# Substitutions in an antibody Fv designed against a bacterial elongation factor-like protein

The target was a bacterial translation elongation factor-like protein, or possibly one domain of it. The site combined strand residues with neighbouring loops, offering threonines, valines and charges of both signs.

Target sequence: MKEQKPIGEVTHFYGHLGVAIVKFNKVVTVGTTLRFKGATTDFEETVGSMQYDHKSVEGAKKGQEVGLKVKQKAREGDLVFQV

Starting Fv: VH: DVQLQESGPSLVKPSQTLSLTCSVTGDSIDNLVLSWIRKFPGNRLEYMGYVYLEDVTLYNPSLKSRISITRDTSKNQYYLDLNSVTTEDTATYYCANMRGDYWGQGTLVTVSA VL: DIVLTQSPATLSVTPGNSVSLSCRASQSISNNLHWYQQKSHESPRLLIKAASERMSGIPSRFSGSGSGTDFTLSINSVETEDFGMYFCQQVRNNLYTFGGGTKLEIK

Computed backbone of the complex, before any changes:
């Protein structure tokens, strides 16, 4: 199992859009492979797109909340790790 | 829509530094992760590296001692510097965003005495 | 270091026929593979992302399949505009690598 410290947390999930809102505690770019992990959640997703303030962006600054398109359901409070 | 355009010299002598500029329109470079890719004679592509923000970079290990990718937000441009070039660095150089859906047209750089 | 091997190196086809292009990864990359087309004197064009997701504006005759280590780009009923180079690219964990390419040419 790789790194144990989370790099972010899911703060909201829009099920109809397949979008997880994640607050990152470090800089993250598209192309980063993430693991979402929570009580009912465990999946990997390579970041293919991000949105910030309704605009497409390719990176998240430390402390930013960004929207990530994900193929599986996430829930508020799920932790996010870099693989 | 986002557009990228490479510029710089087409001929560089061995041992010199190859310096290229990518000019970006249609978005701020602060919103993009900005890559350099090159295509050698014989159609081989090599990912050279990227920059995000002023200090978030990743470089191909084969180039790490010679490459620098930097940017200037006020000009909405980013740059490639490749030190100590040899004829093996002759290639068409492309700038592109990280997702790979926007590419410049490419610029051929020949390294020759 | 993930190596991508594309085969065949050259594929000759008569327009109207269908072809499949192969890309094999030296270790599993899940679905983290892109396909690009590059015609003479043009920049690469992203066709397929994430192994199977066709980009907007790409004709439906292009499709991608596979996961793990074995990936295929299929072109049904090749048209004359389809000739050129095709590259796969692995995109797992930030440092990308490309396959050696397949040249699609007229038979």
């Amino acid at each position: 199992m790789k790194e144990q410290k989370p790099i972010g947390e899911v703060t909201h999930f829009y099920g109809h859009l397949g979008v997880a809102i994640v607050k990152f505690n470090k800089v993250v770019t598209v192309g980063t492979t993430l693991r979402f992990k929570g009580a009912t959640t465990d999946f990997e997703e390579t970041v293919g797109s991000m949105q910030y303030d309704h605009k497409s962006v390719e990176g998240a600054k430390k402390g930013q909340e960004v929207g990530l398109k994900v193929k599986q359901k996430a829930r508020e409070g799920d932790l996010v790790f870099q693989v | 829509d986002v557009q990228l355009q490479e510029s710089g010299p087409s001929l560089v002598k061995p041992s010199q530094t190859l310096s290229l500029t990518c000019s970006v329109t249609g978005d701020s470079i602060d919103n993009l992760v900005l890559s350099w890719i090159r295509k050698f004679p014989g159609n081989r592509l090599e990912y050279m590296g990227y920059v995000y923000l002023e200090d978030v970079t990743l470089y191909n290990p084969s180039l790490k001692s010679r490459i620098s990718i930097t940017r200037d937000t006020s000009k909405n441009q980013y740059y490639l510097d490749l030190n100590s070039v040899t004829t093996e660095d002759t290639a068409t150089y492309y700038c592109a965003n990280m997702r790979g859906d926007y590419w410049g047209q490419g610029t051929l750089v020949t390294v020759s005495a | 270091d993930i190596v991508l091997t594309q085969s065949p190196a050259t594929l000759s086809v008569t327009p109207g026929n269908s072809v499949s292009l192969s890309c094999r990864a030296s270790q599993s990359i899940s679905n983290n593979l892109h396909w690009y087309q590059q015609k003479s004197h043009e920049s690469p064009r992203l066709l397929i992302k994430a192994a199977s997701e066709r980009m907007s504006g790409i004709p439906s005759r292009f499709s991608g399949s596979g996961s793990g280590t074995d990936f295929t780009l299929s072109i049904n009923s090749v048209e004359t505009e389809d000739f050129g180079m095709y590259f796969c690219q692995q995109v797992r964990n930030n440092l990308y690598t490309f396959g050696g390419g397949t040249k699609l040419e007229i038979k």

Heavy- and light-chain residues carry the prefixes H: and L:, target residues carry none, and numbering is sequential along each chain. All structures and binding outcomes were computed, not measured. Each mutant was made from, and compared with, the best design so far, termed the working design.

## Mutant 1: H:Y52F/L:N93Q

H:Y52, in CDR-H2, packed against V27, T29 and G59 and hydrogen-bonded to the G59 backbone, while L:N93 grazed G31, T33 and V83. The substitutions were predicted to destabilize the complex severely. No reliable pose emerged, possibly because phenylalanine lacks the hydrogen-bonding hydroxyl.

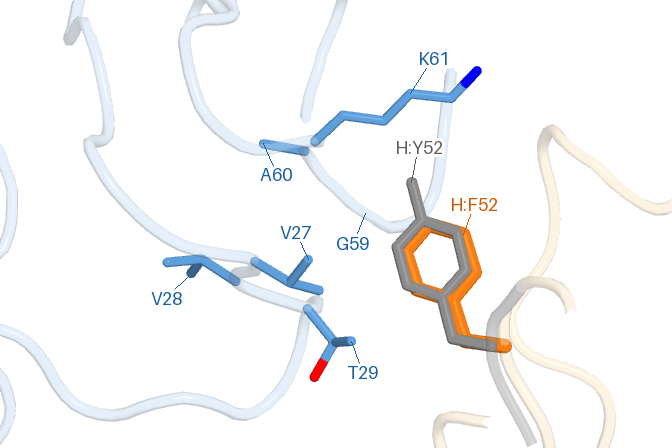
H:Y52F near V27, T29 and G59, with the old side chain gray, the new one orange and target residues blue. Only one of the repeated predictions is pictured each time, with dashes for its possible hydrogen bonds; the text goes by what most predictions agree on, which may be fewer bonds.

## Mutant 2: H:R99N/L:N31E

H:R99, in CDR-H3, formed a salt bridge with E58 and a hydrogen bond with S56; L:N31 lay at the fringe, by K71. Predicted affinity decreased sharply. The binding mode became uncertain, perhaps because asparagine offers E58 neither arginine's charge nor its reach.

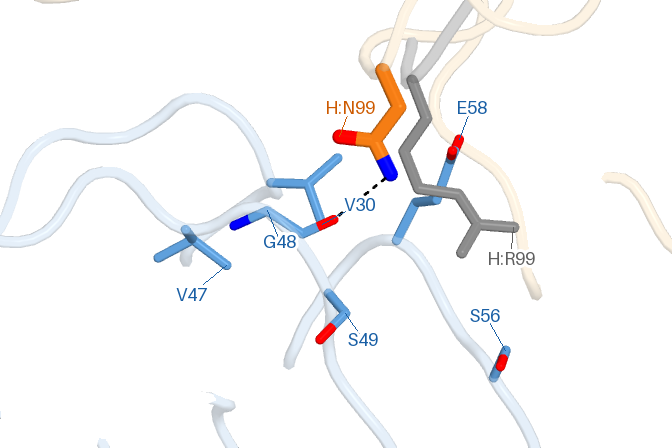
H:R99N near V30, S56 and E58.

## Mutant 3: H:Y52R/L:N94I

Alongside H:Y52, this mutant replaced L:N94 in CDR-L3, which hydrogen-bonded to T29 and the G31 backbone. It came out far behind in the prediction, with no dependable placement. Losing either the aromatic ring or the polar amide could have been responsible.

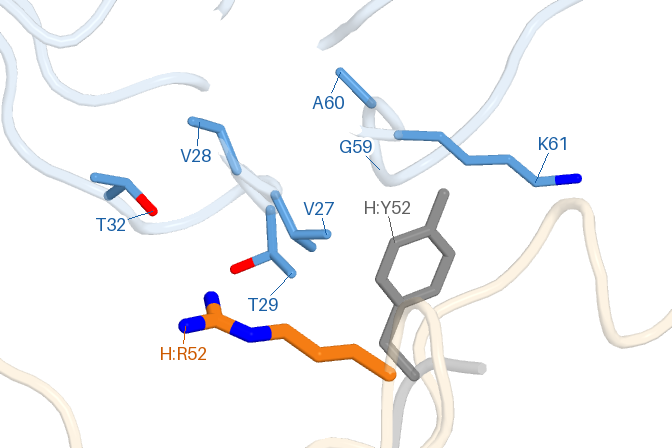
H:Y52R near V27, T29 and G59, overlaid on the working design's pose.

## Mutant 4: H:V56E/L:N94Q

H:V56 rested against V27, and L:N94 held T29 and G31. The pair was predicted to improve binding and became the working design. H:E56 still packed on V27, while L:Q94 hydrogen-bonded to T29 and T32 and packed against G31 and T32. The longer amide plausibly reached the threonines better, although neither substitution was tested alone.

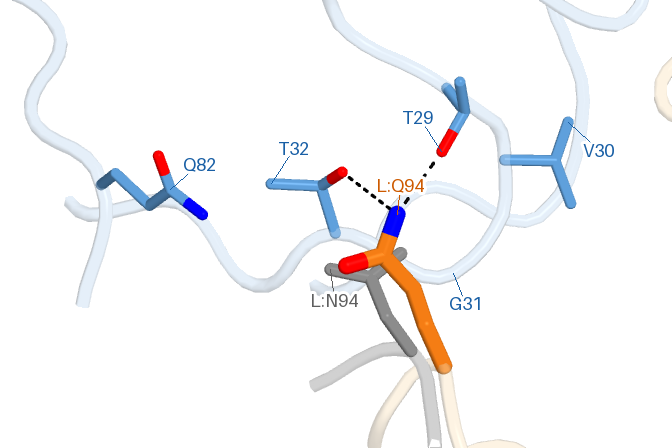
L:N94Q near T29, G31 and T32.

## Mutant 5: H:N31R/L:N31E

H:N31, in CDR-H1, packed on V57 and shared a backbone hydrogen bond with E58; L:N31 brushed K71. This mutant fell far behind in the prediction. H:R31 kept those contacts and added packing on the like-charged K55, whose salt bridge with H:D27 disappeared. L:E31 gained a salt bridge with K71, so the contacts did not readily explain so large a decline.

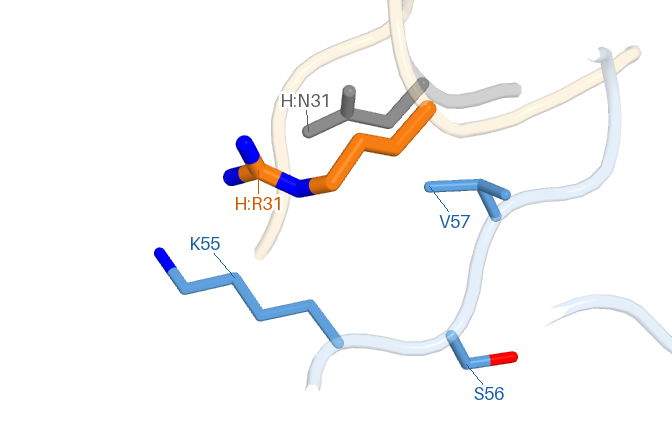
H:N31R near K55, S56 and V57.

## Mutant 6: H:N97M/L:R92N

H:N97 hydrogen-bonded to E58, while L:R92 now hydrogen-bonded to T33 besides forming a salt bridge with E44. Replacing them was predicted to impair binding greatly. The Fv found no convincing pose, conceivably because both glutamates lost a polar partner.

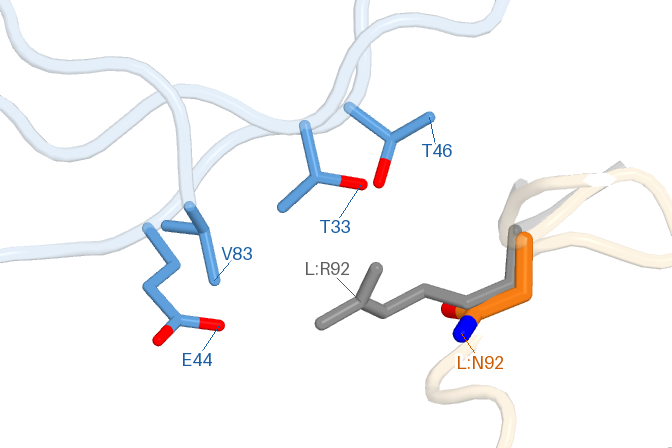
L:R92N near T33 and E44, overlaid on the working design's pose.

## Mutant 7: H:V33R/L:Y96M

H:V33 packed on T29 and E58, with a backbone hydrogen bond to the latter; L:Y96 skimmed V30 and G31. Predicted affinity dropped steeply, and the pose was unresolved. Arginine may have fitted poorly where a compact valine had sat.

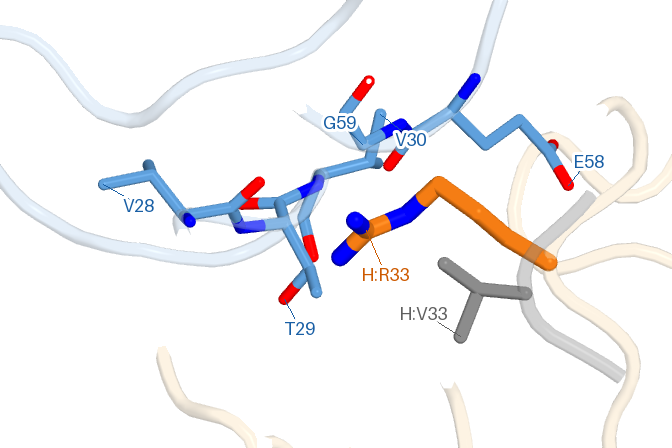
H:V33R near T29 and E58, overlaid on the working design's pose.

## Mutant 8: H:V33N/L:R92L

H:V33 lay against T29 and E58, and L:R92 engaged T33 and E44. The substitutions were predicted to destabilize the complex markedly, leaving no trustworthy pose. Asparagine would offer poorer nonpolar packing, and leucine could form no salt bridge.

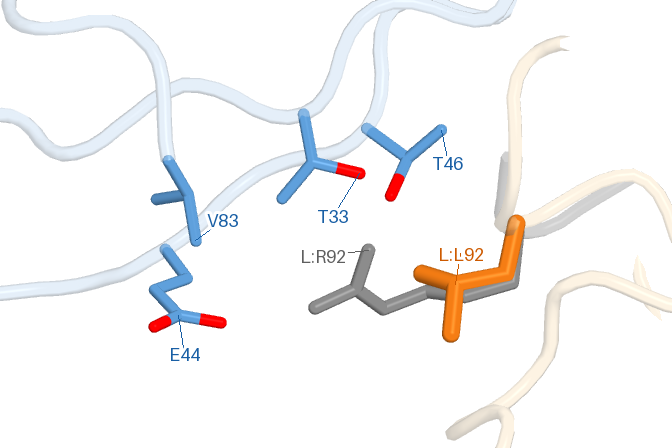
L:R92L near T33 and E44, overlaid on the working design's pose.

## Mutant 9: H:Y52I/H:L53G

H:Y52 covered V27, T29 and G59, while neighbouring H:L53 packed on V27 and K61. The mutant came out well behind in the prediction. Its placement was uncertain, probably because CDR-H2 lost much of its packing surface.

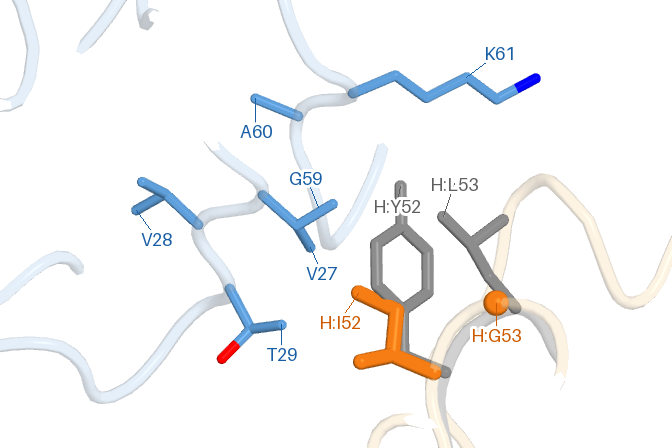
H:Y52I/H:L53G near V27, G59 and K61, overlaid on the working design's pose.

## Mutant 10: H:V33Y/H:E56F

H:V33 contacted T29 and E58, and H:E56 contacted V27. Aromatic residues at both positions were predicted to impair binding severely. No credible pose remained; together with the arginine and asparagine mutants, this suggested that H:33 needed a side chain both small and nonpolar.

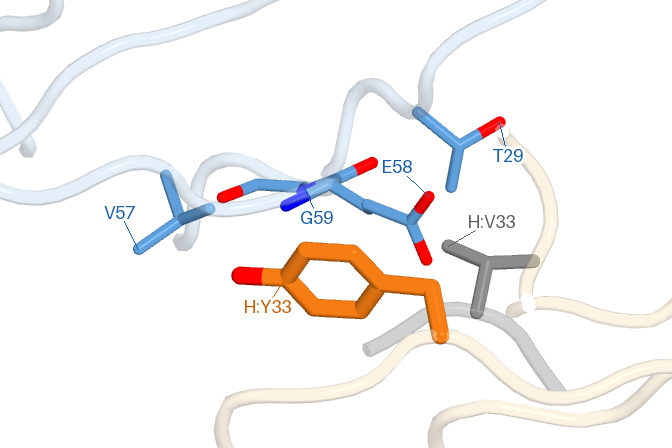
H:V33Y near T29 and E58, overlaid on the working design's pose.

## Mutant 11: H:L32E/H:Y52K

H:L32 packed against E58, and H:Y52 bonded to the G59 backbone. Predicted affinity decreased greatly, with no settled binding mode. The new glutamate may have repelled E58, and lysine, like the other replacements at H:52, lacked tyrosine's combination of ring and hydroxyl.

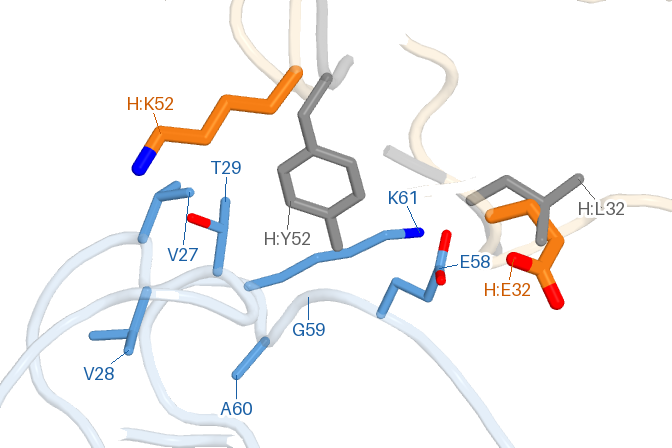
H:L32E/H:Y52K near T29, E58 and G59, overlaid on the working design's pose.

## Mutant 12: H:Y50H/L:N32S

H:Y50 touched T29 lightly, while L:N32, in CDR-L1, packed on and hydrogen-bonded to T46. The prediction placed this mutant far behind. H:H50 still grazed T29, and L:S32 kept the hydrogen bond without the packing. L:Q94 stopped packing on T32, though L:E53 regained a salt bridge with K71. A looser fit against the threonines may have contributed.

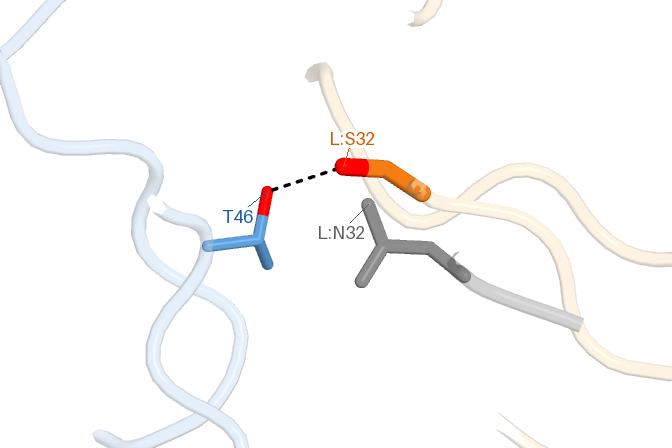
L:N32S near T46.

## Mutant 13: H:N31R/L:V91A

H:N31 contacted V57 and the E58 backbone, whereas L:V91 only brushed T46. Predicted affinity increased, and both substitutions entered the working design. H:R31 behaved as in mutant 5, packing on K55 and V57 while the H:D27 salt bridge was lost; L:A91 lightly touched G31 and T46. The opposite outcomes therefore pointed to the light-chain partner: L:N31E hurt, L:V91A helped, or both. The contacts did not reveal why.

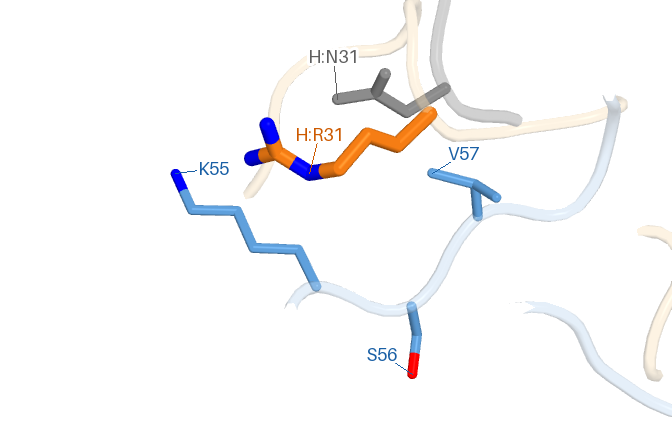
H:N31R near K55, S56 and V57.

## Mutant 14: H:E56Y/L:Q94N

H:E56 packed on V27, and L:Q94 hydrogen-bonded to T29 and T32. This pair came out behind in the prediction. H:Y56 retained the V27 contact, but L:N94 merely grazed T29, T32 and Q82. L:R92 lost a hydrogen bond and packing with T33, while L:E53 paired with K71. The result again suggested that glutamine's reach mattered.

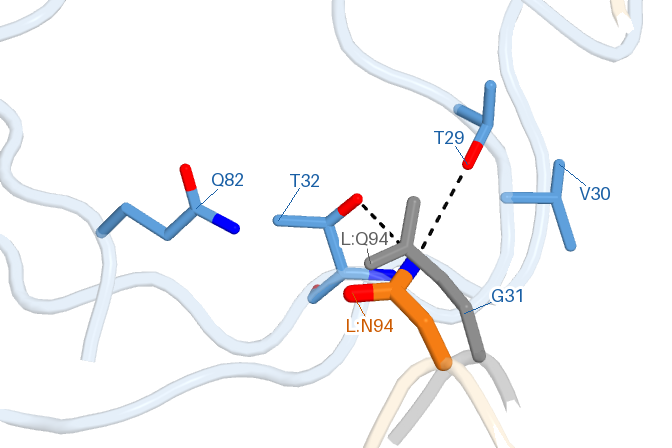
L:Q94N near T29, G31 and T32.

## Mutant 15: H:N97S/L:N93Q

H:N97 packed on and hydrogen-bonded to E58; L:N93 scarcely touched G31. The mutant was predicted to destabilize the complex substantially. H:S97 hardly reached E58, L:Q93 made no persistent contact, and L:Q94 lost its bonds to T29 and T32. Serine was probably too short, and CDR-L3 may also have been disturbed.

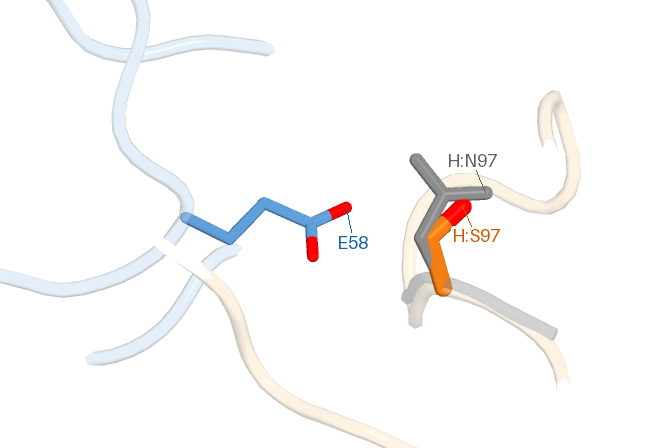
H:N97S near E58.

## Mutant 16: H:R31N/H:N97H

H:R31 packed on K55 and V57, and H:N97 bonded to E58. Predicted affinity fell sharply, and no reliable pose was found. Because earlier working designs had accommodated H:N31, the histidine was the likelier cause, perhaps being poorly shaped to engage E58.

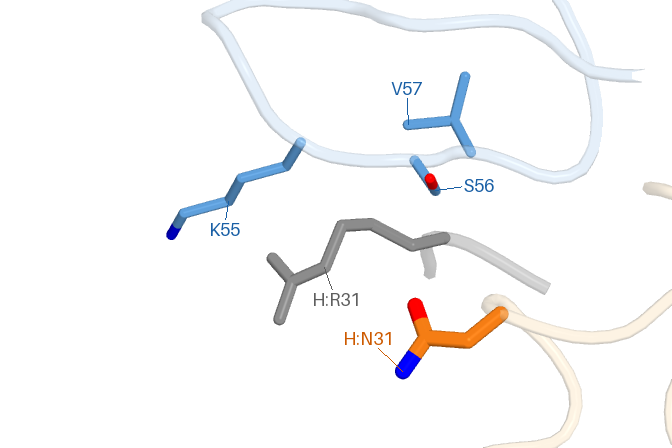
H:R31N near K55, S56 and V57.

## Mutant 17: H:M98L/H:R99T

H:M98 and H:R99 both packed on V30 and made backbone hydrogen bonds to E58, with which the arginine also formed a salt bridge. The substitutions were predicted to impair binding heavily. H:L98 lost steady contact, H:T99 only packed on E58, and L:R92 loosened its hold on T33. As with asparagine, a short, neutral residue at H:99 seemed unable to replace arginine.

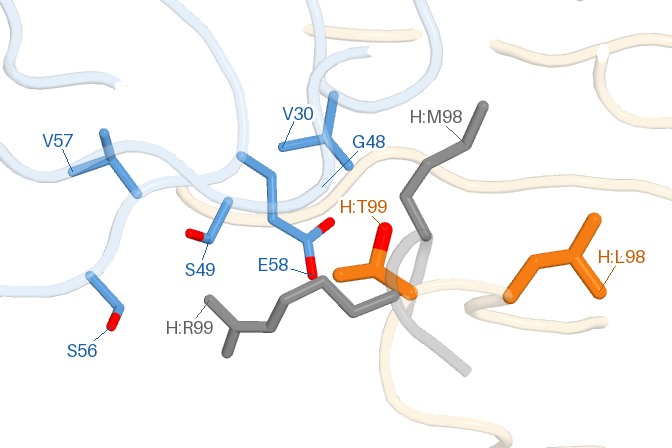
H:M98L/H:R99T near V30 and E58.

## The resulting design

Mutant 13 was the best overall, carrying H:N31R/H:V56E/L:V91A/L:N94Q. It came out far ahead of the starting Fv in the prediction, although its modelled interface was only moderately confident.

Final Fv: VH: DVQLQESGPSLVKPSQTLSLTCSVTGDSIDRLVLSWIRKFPGNRLEYMGYVYLEDETLYNPSLKSRISITRDTSKNQYYLDLNSVTTEDTATYYCANMRGDYWGQGTLVTVSA VL: DIVLTQSPATLSVTPGNSVSLSCRASQSISNNLHWYQQKSHESPRLLIKAASERMSGIPSRFSGSGSGTDFTLSINSVETEDFGMYFCQQARNQLYTFGGGTKLEIK

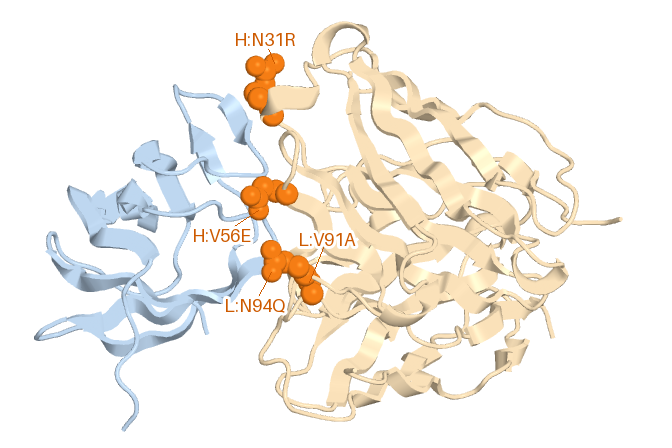
The final complex, with the target pale blue, the Fv pale orange and side chains that differ from the start as orange spheres.

## What the target wanted from a binder

Because substitutions always came in pairs, these preferences remain inferences. The predictions favored a network around E58: a hydrogen-bonding amide at H:97, methionine at H:98, a long cation at H:99 and a compact valine at H:33. The patch of V27, T29 and G59 favored tyrosine at H:52, flanked by leucine at H:53. In the light chain, the preferred residues were glutamine at L:94 for T29 and T32, arginine at L:92 for T33 and E44, and asparagine at L:32 for T46.

The predictions argued against bulky or polar residues at H:33, removing the ring or hydroxyl at H:52, and stripping E58 or E44 of their partners. A salt bridge to K71 appeared in several mutants that fell behind and could not offset their other changes. H:31, H:56 and L:91 offered room for variation, provided the central contacts were preserved.